# Reshaping a nanobody against a DUF86 domain-containing protein

A proline set within a helix is the most distinctive residue of this site on a DUF86 domain-containing protein. Its ring offers a small nonpolar surface, with a tyrosine one turn away and acidic side chains on the neighboring helix.

Target sequence: MYSQRAMGRVEIIRKKIEFINNIVDEKGSVTEALEDEQNARAAILMHLTVIAEQFDKLLHSGELDILSNFEKEDIKGSYELRNFIAHDYEGIDFYIVEEVINERLPIIYNGAIEALK

Starting nanobody: QVQLVESVGGLVQPGDSLRLSCAASGPTFDTYNMAWFRQVPGKEREFVSHINFTGRTKYADSVEGRFTISRDSAKRTVYLQMNTLAPEDTAAYYCAAARGIIGLPQRPEKYDSWGQGTLVTVSS

The two are predicted to dock like this:
Amino acid sequence: MYSQRAMGRVEIIRKKIEFINNIVDEKGSVTEALEDEQNARAAILMHLTVIAEQFDKLLHSGELDILSNFEKEDIKGSYELRNFIAHDYEGIDFYIVEEVINERLPIIYNGAIEALK
Amino acid sequence: QVQLVESVGGLVQPGDSLRLSCAASGPTFDTYNMAWFRQVPGKEREFVSHINFTGRTKYADSVEGRFTISRDSAKRTVYLQMNTLAPEDTAAYYCAAARGIIGLPQRPEKYDSWGQGTLVTVSS
Repeated sequence: MYSQRAMGRVEIIRKKIEFINNIVDEKGSVTEALEDEQNARAAILMHLTVIAEQFDKLLHSGELDILSNFEKEDIKGSYELRNFIAHDYEGIDFYIVEEVINERLPIIYNGAIEALK
Repeated sequence: QVQLVESVGGLVQPGDSLRLSCAASGPTFDTYNMAWFRQVPGKEREFVSHINFTGRTKYADSVEGRFTISRDSAKRTVYLQMNTLAPEDTAAYYCAAARGIIGLPQRPEKYDSWGQGTLVTVSS
């Protein structure tokens, strides 16, 4: 049984993935969403940053049990992307961002759902 | 790689209901978007309904209010409940699946796995 605070952080992860999915649905594809520098790209990157912040908070608060529902590579990857967004925005490889969205977010989503049962 | 197997369809009367199921085999059923399409010979595949991996649904205008898509993760199955069937619903029904986050789920080219199809005939 996880703490209410840990559960709340995972709920935020779940919700932000749903927001990214809704943005992609509106734009027609991940590629088209990421090409929209003015709106969709910025929103997606912000949601990815918030997801990374939740993983970081879980790690630093010692909530390691709930983190077992997620792949270590995904937790590490979220932190690395957040650092690019914060410190080297022009160096972001959007080909990699598209791969994360397509291949990793559904897996992370399932981990969140499992943790919240 | 997911494999999809639809239930047996049927011959029904106008106004009847029929429930189709599509059993999915393979890993990570919960990460897939699932859809139903239908096809009348000589015409292009027509979007019927979609349910994404978060549970959000979408319906073609012609079936909204009459058809309901749902999924059961424990049984690795997606369902299409078809109520108030009419002769124009006669078609081969196909289950489809796609990985990842997809936009425009009504487009058949978005789906990478397909069932063999099952025939539903509504007598005229």

Numbering runs sequentially along each chain and follows no antibody scheme. All structures and effects on binding were computed, not measured. Each mutant was compared with the template, the best design up to that point.

In the starting model, the nanobody's T31 and F53 rested on that proline, the target's P106. Its I101 lay against the target's N21, V24, I101 and L105 (both chains have an I101). Its R56 and K58 formed salt bridges with the target's D25, and its K110 hydrogen-bonded to the backbone of the target's G28.

## The rim of the interface

The nanobody mutations D30S and I102W were together predicted to be damaging. D30, in CDR1, had only grazed the target's N110, while I102, in CDR3, had brushed the target's V24 and D25. The mutant could not be placed reliably on the target. Tryptophan may have been too bulky, but the lost aspartate could also have mattered.

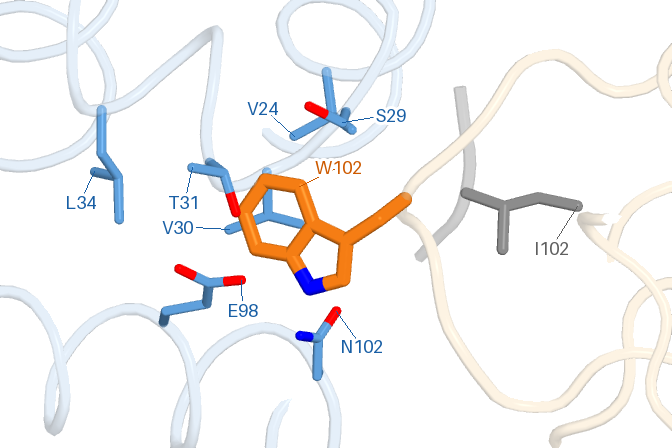
I102W laid onto the template's pose near the target's V24, V30 and N102, with the old side chain gray, the new one orange and target residues blue. Here and below, any dashes link polar atoms that lie close in one sampled model; only those that persist from model to model count as bonds in the text.

Pairing D30F with T54R was expected to reduce affinity. T54, in CDR2, had sat against the target's E18 and Y109. Arginine might in principle pair with that glutamate, but it is much longer than threonine, and phenylalanine put a large nonpolar ring at the rim. No convincing complex emerged to show which mattered.

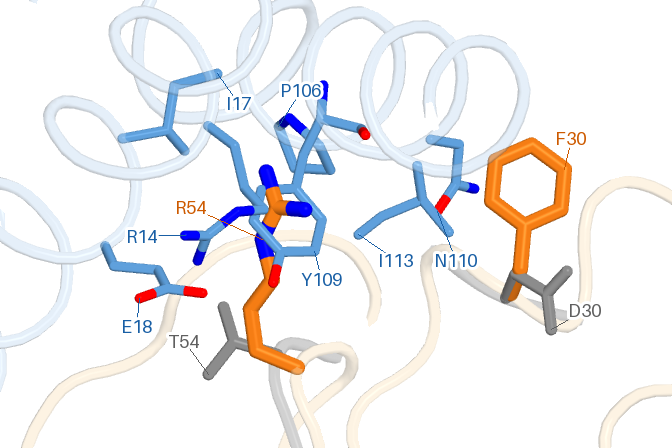
T54R and D30F laid onto the template's pose, with the target's R14, E18, Y109 and N110.

## The nonpolar center and its neighbors

With F53I and I101L, the nanobody was less likely to bind, by the model. F53 had covered the target's I17, P106 and Y109, while the nanobody's I101 had met the patch around the target's V24 and L105. Both replacements were hydrophobic, yet the binding mode became uncertain, suggesting that shape counted at one or both positions.

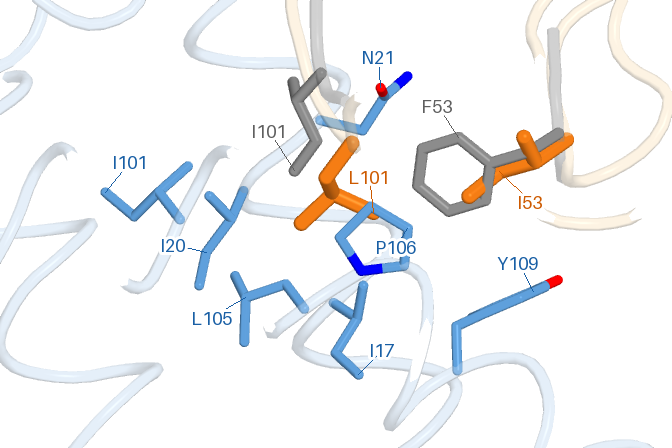
I101L and F53I laid onto the template's pose, among the target's I17, N21, L105, P106 and Y109.

I101L returned alongside T54L, and this pair was also predicted to be damaging. Leucine branches farther from the backbone than isoleucine or threonine. That could have disturbed the fit against the target's V24 and L105, or against its E18 and Y109, though no dependable structure was available to check.

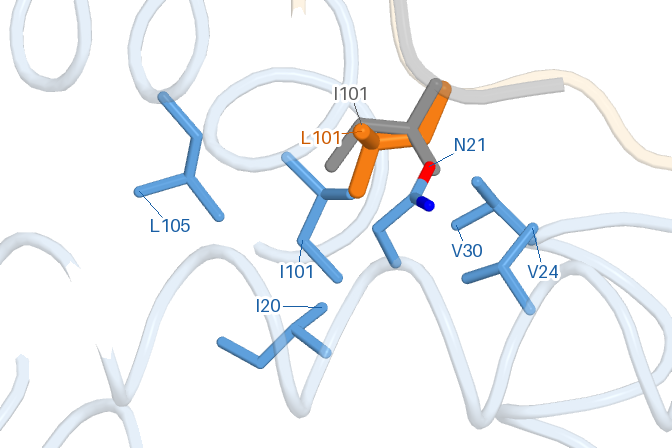
I101L beside the target's I20, N21, V24 and L105.

The aromatic mutations F53Y and I101F were expected to lower affinity. One added a hydroxyl to the ring lying on the target's P106 and Y109, and the other brought a broad ring to the patch around its V24. A buried hydroxyl or crowding could each explain why the model found no trustworthy arrangement.

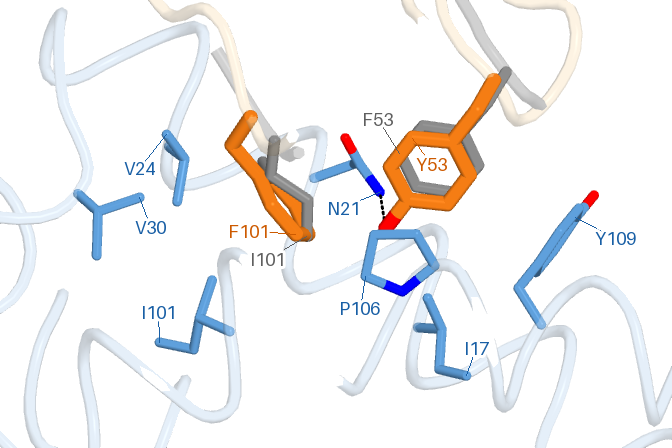
I101F and F53Y with the target's N21, V24, P106 and Y109.

Combining I101W and G103P made binding less likely, by the model. The nanobody's G103 had skimmed the target's V24, D25, G28 and S29. Proline restricts a backbone that glycine leaves flexible, and tryptophan needs far more room than isoleucine. Either might have unsettled CDR3, and the complex was left poorly defined.

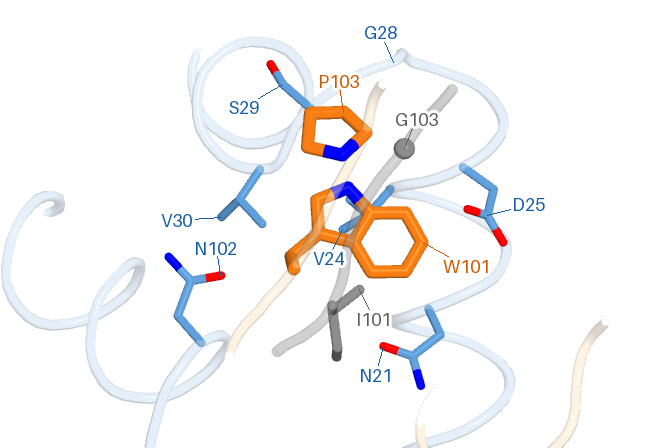
I101W and G103P near the target's V24, D25, G28 and S29.

## CDR2 and the acidic helix

A mutant carrying F53L and K58R was predicted to lose affinity. Arginine kept the positive charge that had paired with the target's D25, though with a different geometry, while leucine removed the flat ring from the target's P106 and Y109. Conservative as both looked, they yielded no reliable placement.

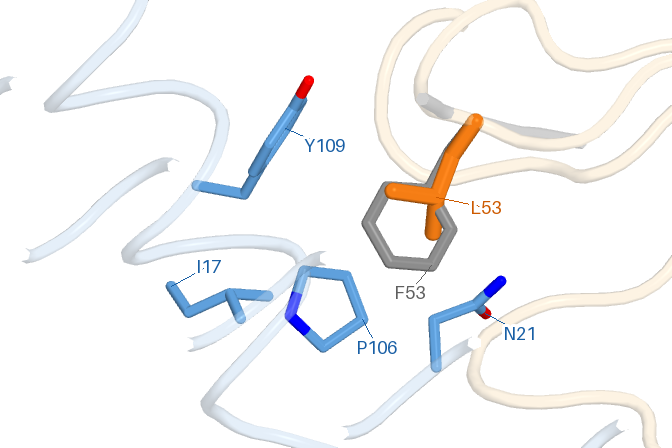
F53L laid onto the template's pose, facing the target's I17, N21, P106 and Y109.

T54I with G103K was predicted to be damaging. Isoleucine kept threonine's branching beside the target's E18 and Y109 but gave up its hydroxyl. Lysine brought a positive charge near the target's D25, but also a long side chain where there had been none. The orientation was too uncertain to tell whether a salt bridge formed.

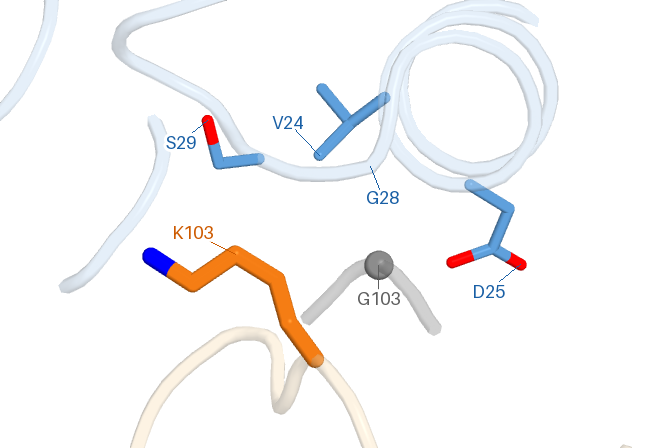
G103K beside the target's V24, D25, G28 and S29.

The model rated the T54W and L104Q mutant less likely to bind. Tryptophan greatly enlarged the residue facing the target's E18 and Y109, and glutamine made the CDR3 residue resting on the target's G28 polar. Without a credible complex, their effects could not be separated.

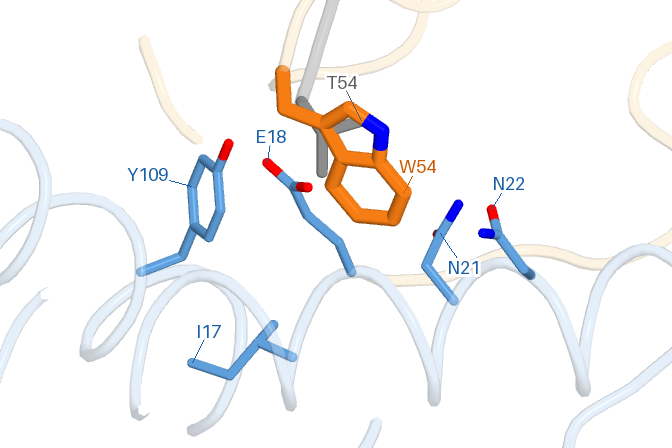
T54W laid onto the template's pose, near the target's E18, N21, N22 and Y109.

R56Y and R99K were together expected to reduce affinity. The nanobody's R56 had hydrogen-bonded to the target's N22 as well as pairing with its D25, whereas R99, in CDR3, had only glanced off the target's E103. Tyrosine cannot form a salt bridge, a plausible but unisolated reason why this mutant found no settled position.

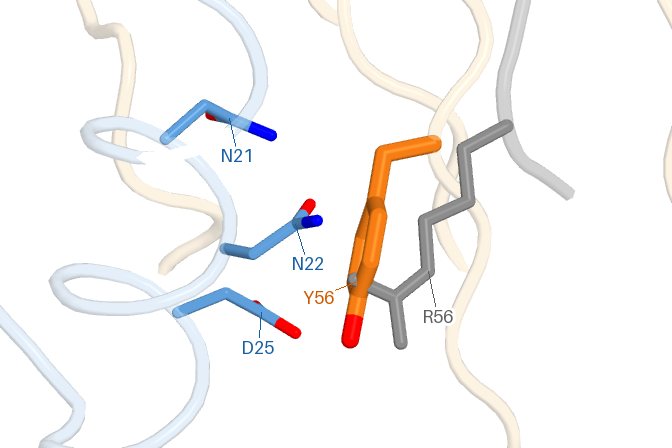
R56Y with the target's N21, N22 and D25.

## CDR3 and the proline-bearing helix

The combination of N52S and R99F was predicted to be strongly advantageous. In CDR2, S52 stayed in marginal contact with the target's N21, as asparagine had been. F99, however, gave up arginine's faint contact with the target's E103 and settled against its P106. Aromatic faces pair well with proline rings, so this was the likelier source of the gain, although neither mutation was tested alone.

Elsewhere, the nanobody's T31 lost the target's I107, its F53 lost the target's I17, and its D30 came close to the like-charged target residue E114. The mutant became the template, carrying both mutations forward.

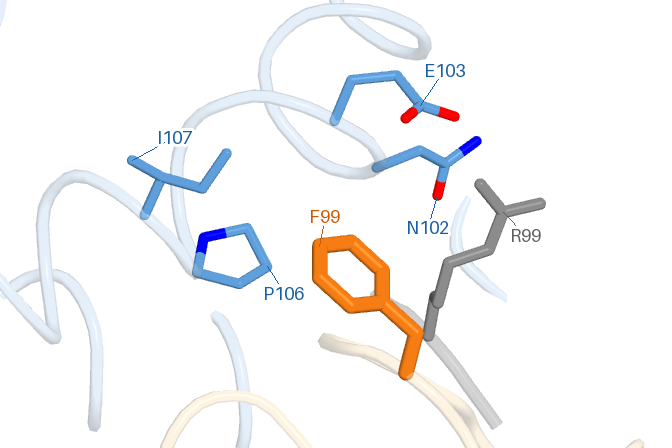
R99F among the target's N102, E103, P106 and I107.

Against this template, F99M with I102S was expected to reduce affinity sharply. Methionine replaced the ring on the target's P106 with a flexible chain, and serine shrank a residue that had lightly met the target's N21, V24 and D25. The complex could no longer be modelled with confidence, consistent with a role for the ring, though serine may have contributed.

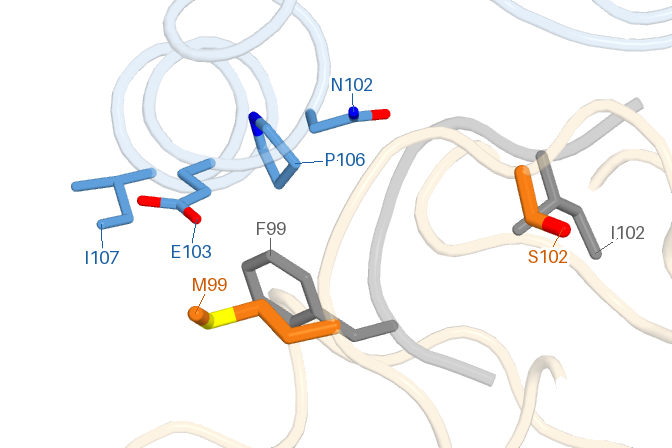
F99M and I102S with the target's N102, E103, P106 and I107.

F53L and I102G left the nanobody far less likely to bind, by the model. Leucine again removed the aromatic contact with the target's P106 and Y109, while glycine stripped away a side chain and probably loosened CDR3. No stable placement was found, raising the possibility that I102 supported the loop despite its slight contacts.

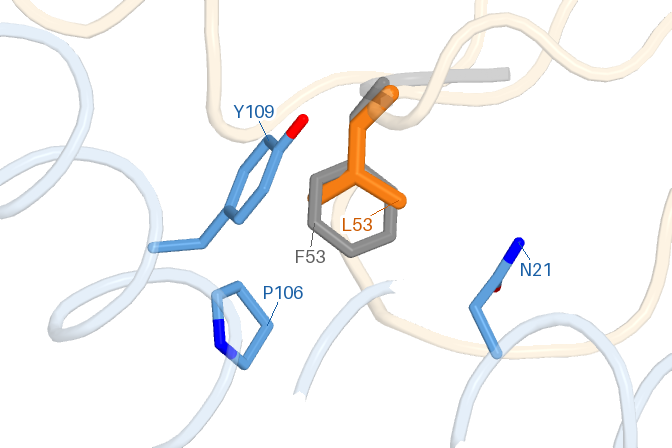
F53L facing the target's N21, P106 and Y109.

The neighboring mutations G100R and I101F were predicted to be highly damaging. The nanobody's G100 had passed just within reach of the target's P106, and its I101 had still occupied the patch by the target's V24 and L105. Enlarging both may have overfilled the space between the helices, but the predicted structure was too doubtful to confirm a clash.

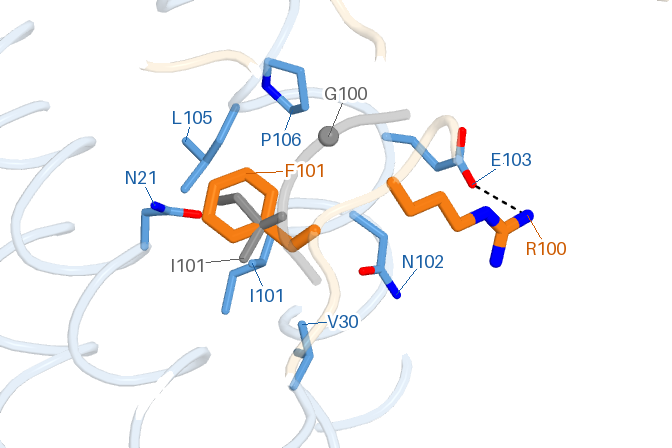
I101F and G100R among the target's N21, I101, N102, L105 and P106.

## The edges by the target's Y109 and G28

A large drop in affinity was expected for T54N with L104K. Asparagine kept the residue by the target's E18 and Y109 polar but lacked threonine's methyl group, and lysine placed a charge against the target's G28. The nanobody's position was again unresolved, leaving both as possible causes.

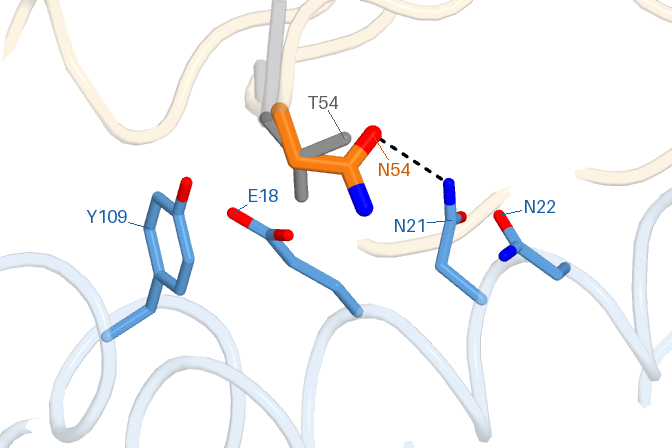
T54N beside the target's E18, N21, N22 and Y109.

T28N together with L104Q was expected to enhance affinity. The nanobody's residue 28, in CDR1, made no persistent target contact before or after, and Q104 lay against the target's G28 as leucine had. These contacts did not explain the gain. Glutamine's acceptance here hinted that T54W had been the problem in its earlier pairing, although the template had since changed. Both mutations were kept.

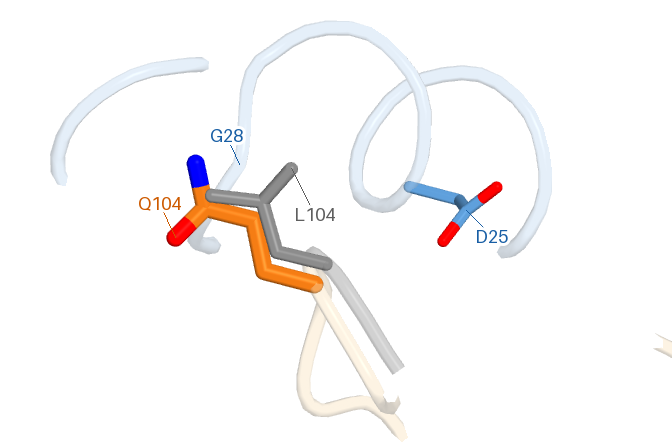
L104Q next to the target's D25 and G28.

## The resulting complex

The best design carried T28N, N52S, R99F and L104Q, and by the model it was far more likely to bind than the starting nanobody.

Final sequence: QVQLVESVGGLVQPGDSLRLSCAASGPNFDTYNMAWFRQVPGKEREFVSHISFTGRTKYADSVEGRFTISRDSAKRTVYLQMNTLAPEDTAAYYCAAAFGIIGQPQRPEKYDSWGQGTLVTVSS

Its interface was predicted with moderate confidence. The nanobody's F99 lay against the target's P106 and I107, and its F53 against the target's N21, P106 and Y109. Its R56 kept the hydrogen bond to the target's N22, but no longer showed the salt bridge to D25.

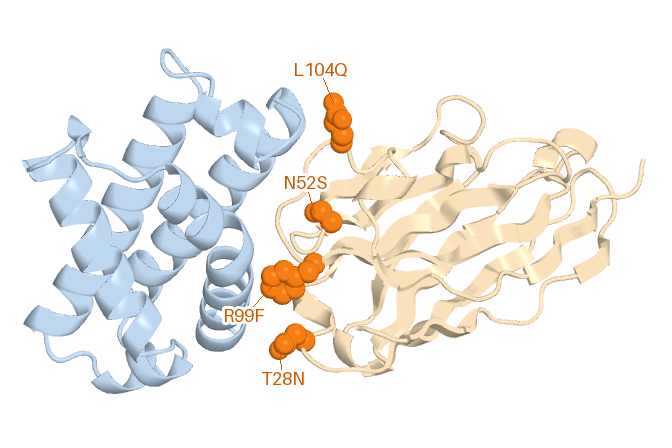
The whole final complex, with the target pale blue, the nanobody pale orange and the side chains that differ from the start as orange spheres.

## What this target wants from a binder

The predictions favored aromatic cover for the target's P106, supplied by phenylalanines at nanobody positions 53 and 99, with T31 alongside. They also favored isoleucine at nanobody position 101 for the patch around the target's V24 and L105, and a compact threonine at 54 against the target's E18 and Y109. The polar anchors were the nanobody's K58 on the target's D25, R56 on its N22, and K110 on the backbone of its G28. A neutral glutamine at nanobody position 104 was compatible with that same glycine.

Because mutations always came in pairs, the cautions are tentative. The predictions argued against replacing the nanobody's F53, T54 or I101, even with similar residues, and against removing its F99 ring or R56 charge. They also disfavored enlarging its CDR3 glycines at 100 and 103, or greatly changing the size of its I102.